The target is a phosphatidylinositol-4-phosphate 5-kinase from an unclassified Campylobacter, possibly just one domain of it.

Target sequence: MIPYNEDYQIYGIKREFYPNGSLKSELSYKTGRPDGISREFYENGHVYEESRYKNGLETEKFVTFYPVDSIQIEGEKLNGNFVGSFKEYYENKQLENEANFNKNGKKRR

Starting nanobody, numbered sequentially rather than by an antibody scheme: QVQLVETGGGLVQPGGSLRLSCTASGFTVGDNVMTWYRQAPGKQRELVAVIGSGGDNANYTDSVRGRFTISRDNTKNMVYLQMNSLKPEDTAVYYCNVLGYKSWGQGTQVTVSS

Modelled complex:
């Protein structure tokens, strides 16, 4: 029996767990590549990061959260690159920092 | 324990260059989104450069684009900021960090003055 055969055929959600058994991450796959929503979690079960993949590359919105479920960072990616609006917040939801990246995205250096 | 130590700042004339270094311990820079921020006296800390995990996906704010380059060396667990064509407006304390991490190093002072 080939123990990794399921890794090559994964479509749906691949889950990883902390050593204590709590959910660490969920990653959506299509035909063996990340595609769809990805979530990473704090050990307390709250979401740490939510992002989206298309054909193996991060794209569209990503959001990170403080452990108390308030938004920490929200931004955009295109083909794995940071683009557009980038906003950072305090736990009290007030804006801490804001940046704008080139909308064309940057090629590899 | 996560630690970040910034070095390489100094006094430089307008048009000059400096290379900042960030030595990281307690985590792997290659597995994280790494950033450079700066804070001028009396101003809020601002993000200037970001580099994504695992690759060459760097980006910059317009105030530094074309003049600054963020990079890293995963074998040394270090992040760099090459600063060219420096302007008086670039005078600030510069900090590196992991994106979203709220503990800061001491930073390194960059002063651009004639």
């Amino acid at each position: 029996m080939i123990p990794y055969n399921e890794d090559y055929q994964i479509y749906g959600i691949k889950r990883e767990f902390y050593p204590n058994g709590s959910l660490k991450s969920e990653l959506s796959y299509k035909t063996g590549r990340p595609d769809g929503i990805s979530r990473e979690f704090y050990e307390n079960g709250h979401v740490y990061e939510e992002s989206r993949y298309k054909n193996g590359l991060e794209t569209e919105k990503f959001v990170t959260f403080y452990p108390v479920d308030s938004i920490q960072i929200e931004g955009e990616k295109l083909n794995g690159n940071f683009v557009g609006s980038f906003k950072e917040y305090y736990e009290n939801k007030q804006l801490e920092n804001e940046a704008n990246f080139n909308k064309n995205g940057k090629k590899r250096r | 324990q996560v630690q970040l130590v910034e070095t390489g700042g100094g006094l430089v004339q307008p048009g000059g260059s400096l290379r900042l270094s960030c030595t990281a311990s307690g985590f792997t820079v290659g597995d994280n989104v790494m950033t450079w921020y700066r804070q001028a006296p009396g101003k809020q800390r601002e993000l200037v450069a970001v580099i994504g995990s695992g690759g060459d996906n760097a980006n910059y704010t317009d105030s530094v684009r074309g003049r600054f380059t963020i990079s890293r060396d995963n074998t040394k667990n270090m992040v760099y900021l090459q600063m060219n064509s420096l302007k008086p407006e670039d005078t600030a304390v510069y900090y590196c960090n992991v994106l979203g991490y709220k503990s800061w190093g001491q930073g390194t002072q960059v002063t651009v003055s004639s």

All structures and binding outcomes here are computed, not measured.

What happens when the starting nanobody receives V50I and G52Y in CDR2?

Prediction: The variant ranks worse than its parent, the best design so far, which stays in place. The parent's Val50 rests against target Phe82 and Phe101, while Gly52 only grazes Phe82. The variant cannot be placed reliably. Added bulk may crowd these rings, but the edits cannot be judged separately.

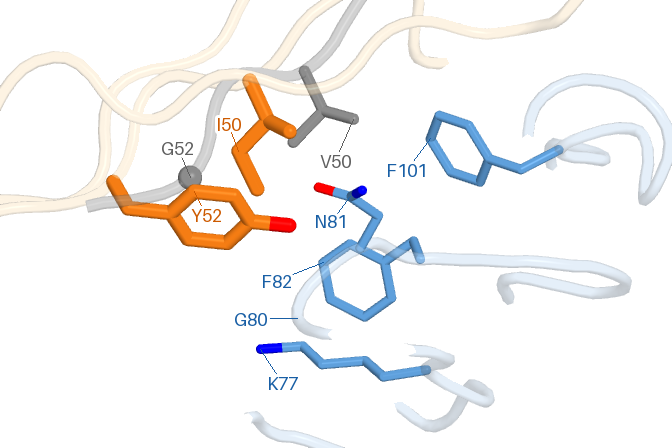
G52Y and V50I near target Phe82 and Phe101, with old side chains gray, new ones orange and target residues blue. These views use one predicted model apiece and draw its polar contacts as dashes; the text goes by what most predictions agree on, which may be fewer bonds.

How does the same parent fare with N59D in CDR2 and K102F in CDR3?

Prediction: Affinity is expected to fall sharply. The binder's Asn59 hydrogen-bonds to the backbone of target Phe82 and leans on Phe101, while its Lys102 lies against target Tyr66 and forms salt bridges with Glu88 and Glu96. No dependable pose remains. Aspartate lacks asparagine's side-chain hydrogen-bond donor and phenylalanine has no charge, so either edit could remove an anchor.

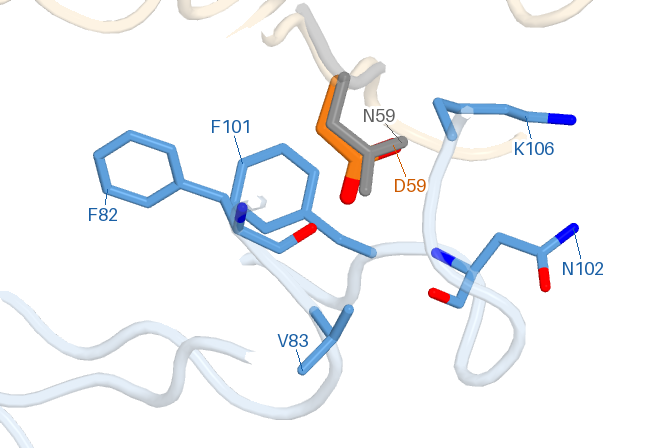
N59D, laid onto the parent's pose, near target Phe82 and Phe101.

What about V33Y in CDR1 together with N59I?

Prediction: By the model, this variant is far less likely to bind. Its position on the target is uncertain. Tyrosine may be too large where Val33 meets target Phe82, and isoleucine cannot reproduce Asn59's hydrogen bond to that residue's backbone.

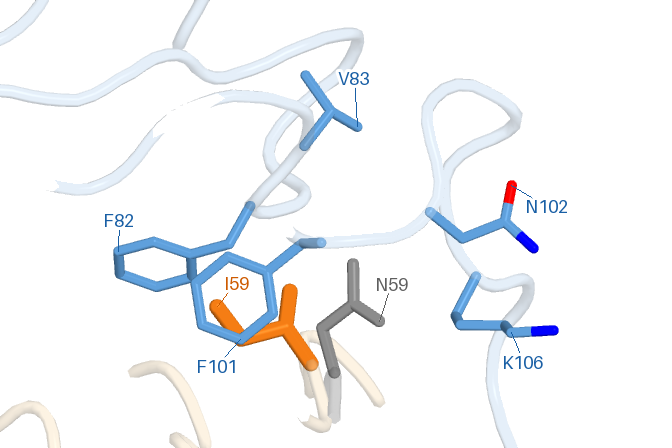
N59I, laid onto the parent's pose, beside target Phe82, Val83 and Phe101.

What follows from L99V and K102R, both in CDR3?

Prediction: The pair is expected to hurt badly. The parent's Leu99 nestles among target Ile73, Phe82 and Phe86, a hydrophobic patch that the shorter valine may fill poorly. Arginine keeps the charge of Lys102, making it the less obvious suspect, though without a trustworthy pose this is only inference.

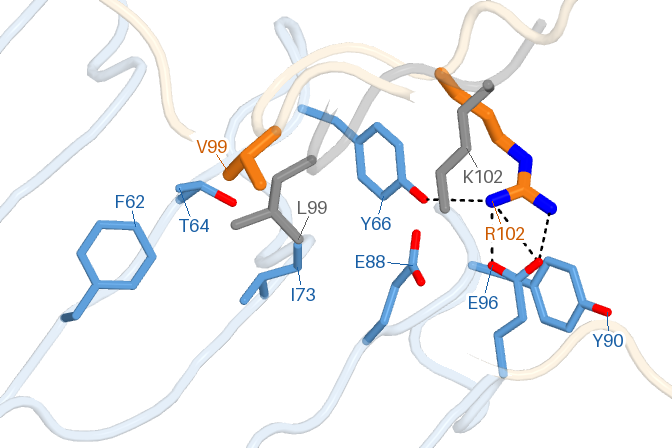
K102R and L99V near target Tyr66, Ile73, Glu88 and Glu96.

How do G55T and N57G in CDR2 affect the design?

Prediction: The variant ranks better and becomes the parent. Asn57 had hydrogen-bonded to the backbone of target Gly80 and rested on Asn81. Gly57 instead bonds to Asn81 through its own backbone, and the binder's Asp56 settles against Gly80. Thr55 makes no lasting contact, so the gain may come from a change in loop shape.

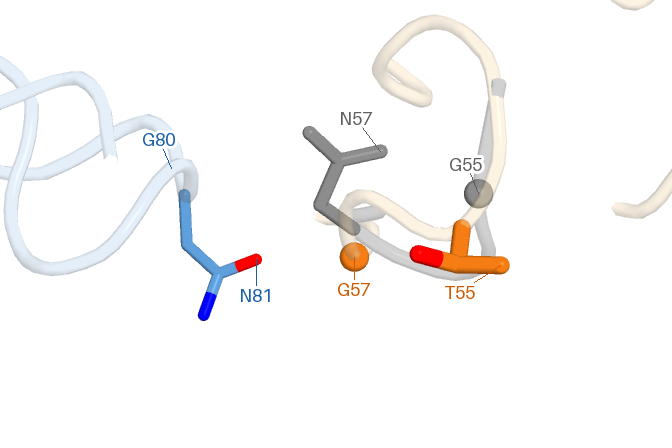
N57G and G55T beside target Gly80 and Asn81.

What do G52A in CDR2 and L99I in CDR3 do to this parent?

Prediction: Computed affinity drops steeply, and no clear binding pose emerges. Alanine adds a methyl group where Gly52 skims target Phe82, and isoleucine moves the branch point of Leu99 within the hydrophobic patch. Either might disturb the fit.

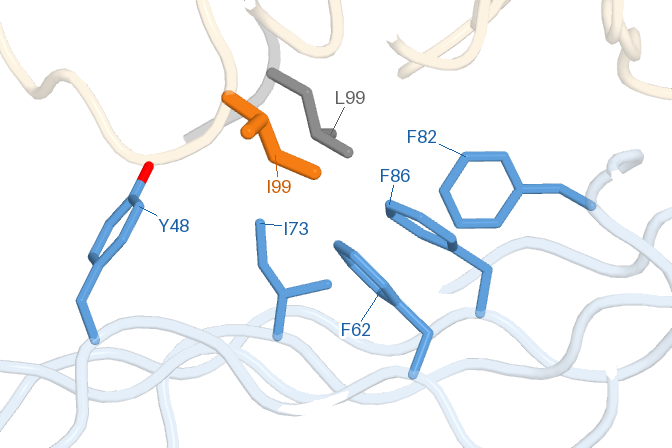
L99I among target Phe62, Ile73, Phe82 and Phe86.

What is the effect of V33D in CDR1 with Y101D in CDR3?

Prediction: Together they are expected to help, and both are carried forward. Like valine, Asp33 lies against target Phe82, but it adds a salt bridge to Lys77, which plausibly outweighs its closeness to the negative Glu58. Binder position 101 has no stable contact before or after.

Elsewhere, Thr55 now meets target Gly80 and hydrogen-bonds to Asn81, replacing the contacts of Asp56 and Gly57. Leu99 reaches target Phe62, while framework Leu47 leaves target Phe101.

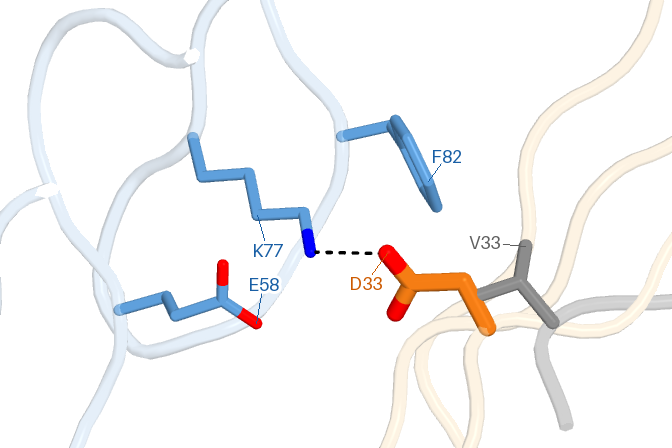
V33D with target Glu58, Lys77 and Phe82.

How does the updated parent respond to G57I in CDR2 and G100L in CDR3?

Prediction: It ranks far worse. Ile57 meets target Asn81 and Lys106, where glycine only brushed Asn81. The backbone hydrogen bond at binder position 100, however, switches from target Gln72 to Tyr48. Leu99 also loses target Phe62, and Lys102 lifts off Tyr66 and Gln72, suggesting that CDR3 has been displaced.

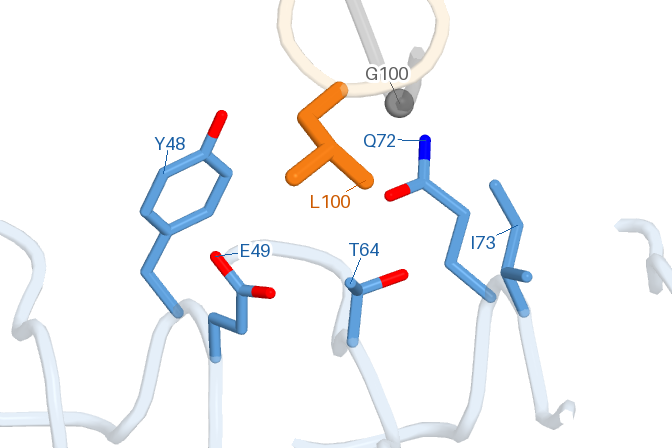
G100L near target Tyr48, Gln72 and Ile73.

What if CDR3 takes G100N and K102A?

Prediction: Binding becomes much less likely, by the model, which finds no convincing pose. Alanine cannot keep Lys102's salt bridges to target Glu88 and Glu96. Asparagine may also disfavor the backbone shape that lets Gly100 bond to target Gln72.

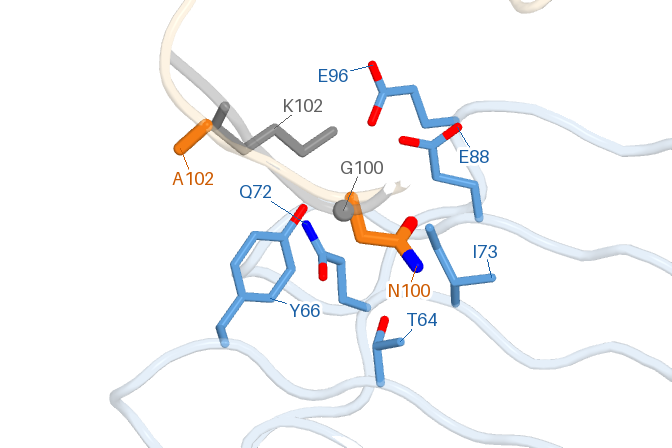
K102A and G100N, laid onto the parent's pose, near target Gln72, Glu88 and Glu96.

How do S53F in CDR2 and L99F in CDR3 fare?

Prediction: They are expected to hurt considerably. Phe53 gives up serine's hydrogen bond to target Glu58. Phe99 touches the same hydrophobic residues as leucine, but its rigid ring may fit them less well. Leu47 regains target Phe101 while losing a backbone bond to Asn97, and Thr55 slips off Gly80, hinting at a broader shift.

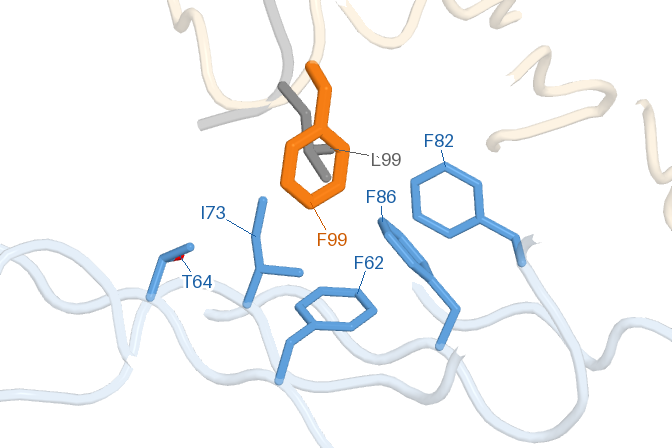
L99F among target Phe62, Ile73, Phe82 and Phe86.

What comes of V50M and G52D in CDR2?

Prediction: The design ranks far below the parent. Met50 keeps valine's partners and adds target Phe86. Asp52 rests on target Asn81 and hydrogen-bonds to the Phe82 backbone, while the binder's Asp33 loses its hold on Phe82. These contacts hardly explain so large a fall, though partly burying an acid near Asp33 could be costly.

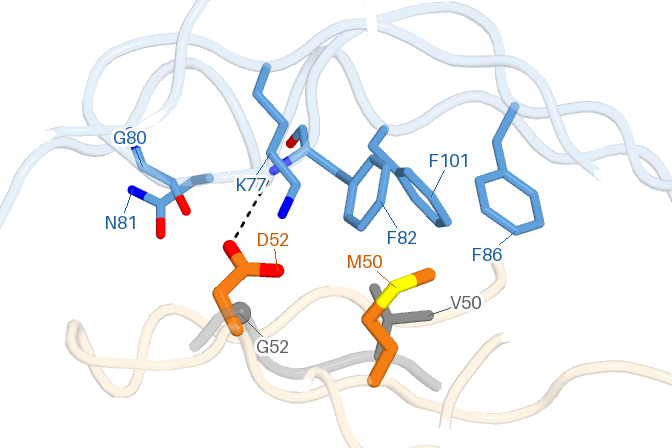
V50M and G52D near target Asn81, Phe82, Phe86 and Phe101.

What happens with D33H in CDR1 and G52V in CDR2?

Prediction: Modelled affinity falls. His33 stays on target Phe82 and removes the like-charge pairing with Glu58, but offers Lys77 a hydrogen bond in place of a salt bridge. Val52 presses on Phe82, while Thr55 loses target Gly80, Leu99 loses Phe62, and Leu47 again trades its Asn97 bond for Phe101. Weaker charge pairing and a nudged pose may both contribute.

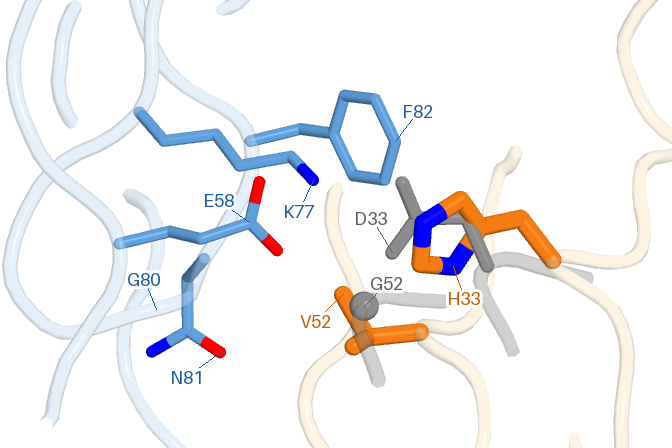
D33H and G52V near target Glu58, Lys77 and Phe82.

How does the parent take I51L in CDR2 with L99Y in CDR3?

Prediction: The result ranks much worse and has no reliable pose. The parent's Ile51 only brushes target Phe82, whereas Leu99 sits in the hydrophobic patch. Tyrosine's large ring and polar hydroxyl are therefore the likelier problem, although the edits are not separated.

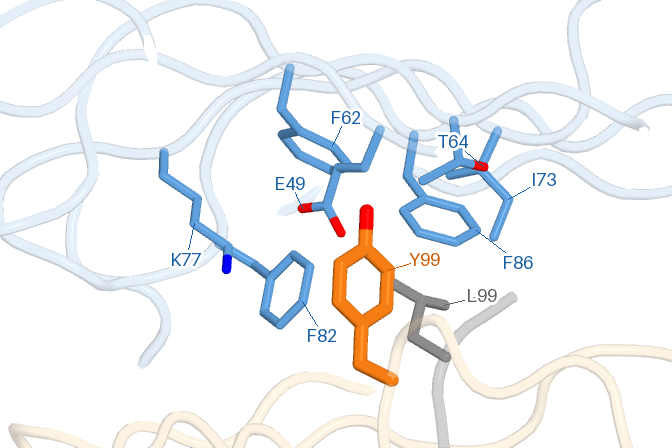
L99Y with target Phe62, Ile73, Phe82 and Phe86.

What about S53L in CDR2 paired with L99I in CDR3?

Prediction: The ranking is about level, and the parent stays. Ile99 keeps leucine's hydrophobic partners, though Lys102 leaves target Gln72. Leu53 loses serine's bond to target Glu58, but backbone bonds from binder residues 53 and 54 to Gly80, and from 56 and 57 to Asn81, replace Thr55's contacts and may compensate. Isoleucine can thus be tolerated at 99, which casts suspicion on G52A in the earlier step, albeit on a different parent.

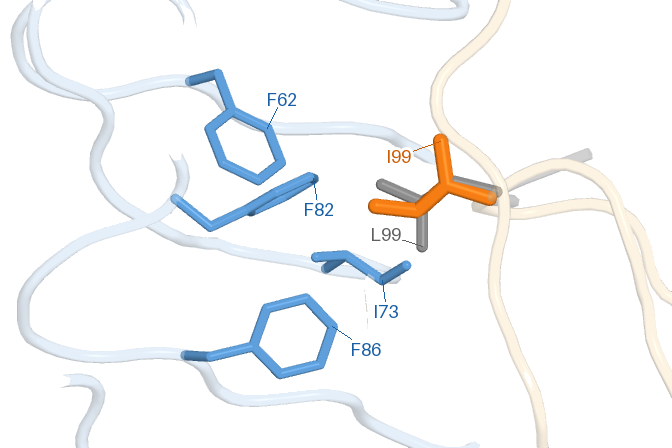
L99I surrounded by target Phe62, Ile73, Phe82 and Phe86.

What do N32R in CDR1 and K102R in CDR3 bring?

Prediction: Computed affinity rises, and this variant is the new parent. Arg32 just reaches target Tyr48, where asparagine had no lasting contact. Arg102 leaves target Gln72 but keeps Tyr66 and the salt bridges to Glu88 and Glu96, and the binder's Asn59 gains target Gly105. Arginine's broad charged group may suit the paired glutamates, though neither edit can claim the gain alone. Its acceptance here points to L99V as the earlier step's problem.

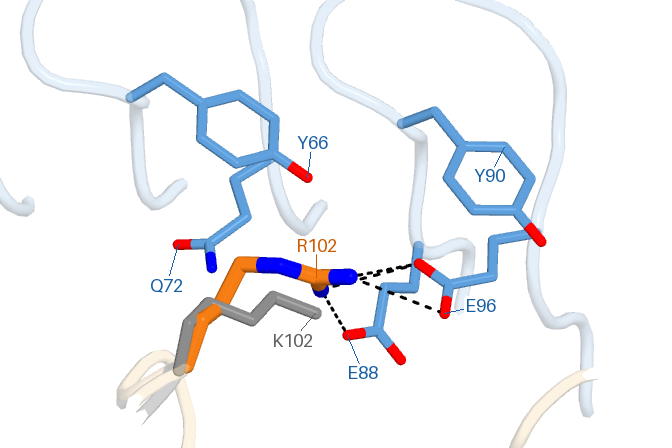
K102R near target Tyr66, Glu88 and Glu96.

How does this parent fare with V50I in CDR2 and R102A in CDR3?

Prediction: It is less likely to bind, by the model. Ile50 meets target Phe82 and Phe101 just as valine does, but Ala102 gives up Tyr66 and the salt bridges. Losing that charged anchor is the most plausible cause.

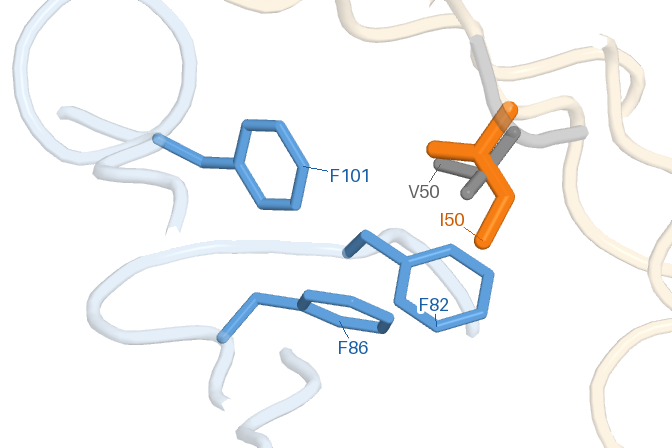
V50I beside target Phe82, Phe86 and Phe101.

What is the effect of G54N and D56N in CDR2?

Prediction: Expected affinity is essentially unchanged, so the parent is kept. Neither position holds on to the target before or after, which probably explains the tolerance. The binder's Asn59 loses target Gly105 with no evident cost.

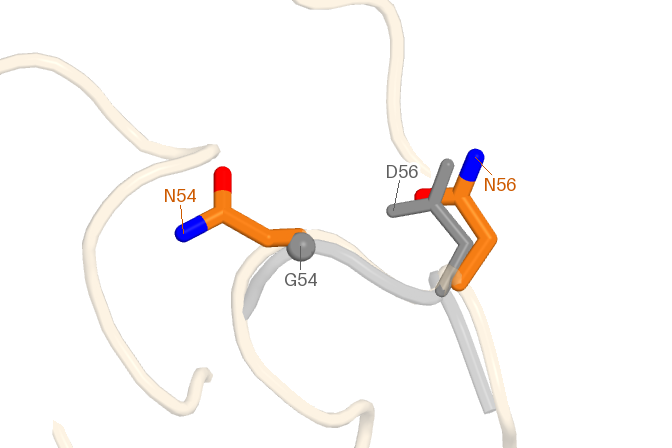
G54N and D56N, with no target residue close enough to be drawn.

What follows from G57S and N59D in CDR2?

Prediction: The variant ranks far worse and cannot be positioned with confidence. The parent's Gly57 only skims target Asn81, while Asn59 bonds to the Phe82 backbone and rests on Phe101 and Gly105. Every variant replacing Asn59 loses its pose, suggesting that this amide matters, although each also carries another edit.

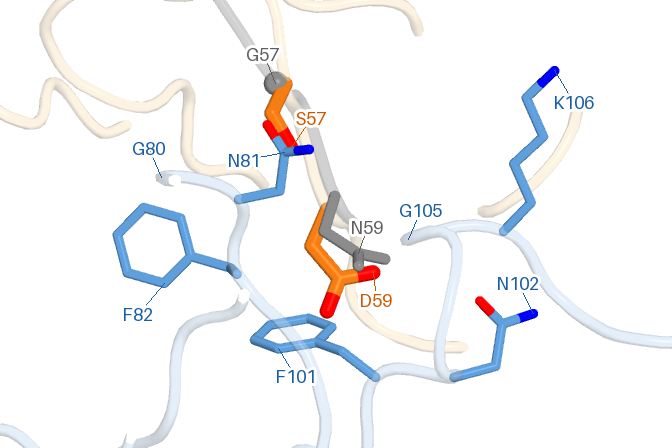
N59D and G57S, laid onto the parent's pose, near target Asn81, Phe82 and Phe101.

The best design overall carries N32R, V33D, G55T, N57G, Y101D and K102R. It ranks far better than the start, and its interface is predicted with confidence.

Final sequence: QVQLVETGGGLVQPGGSLRLSCTASGFTVGDRDMTWYRQAPGKQRELVAVIGSGTDGANYTDSVRGRFTISRDNTKNMVYLQMNSLKPEDTAVYYCNVLGDRSWGQGTQVTVSS

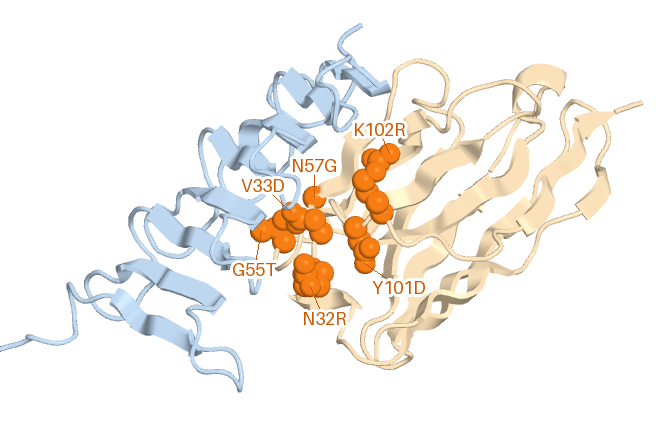
The whole final complex, with the target pale blue, the binder pale orange and side chains that differ from the start as orange spheres.

The predictions favor a binder that covers the target's hydrophobic patch with medium-sized aliphatic side chains. Leucine at 99, or perhaps isoleucine, fits target Phe62, Ile73, Phe82 and Phe86, while Val50 covers Phe82 and Phe101. Around that patch, they favor matched charges: aspartate at 33 for target Lys77, and arginine or lysine at 102 for Glu88 and Glu96. Hydrogen bonds link binder Asn59 to the target Phe82 backbone, Thr55 to Asn81, and the Gly100 backbone to Gln72.

The framework contributes as well. Its Tyr37 bonds to target Glu88, Gln44 to Tyr90 and the Glu96 backbone, and the Arg45 and Leu47 backbones to Asn97. Leu47 also rests on target Phe86, and Arg65 on Lys106 and Lys107.

Binder positions 54 and 56 appear forgiving. The predictions disfavor designs that replace Gly52, Gly100 or Asn59, put valine or an aromatic ring at 99, or remove the positive charge at 102. Since all edits come in pairs, these preferences remain inferences.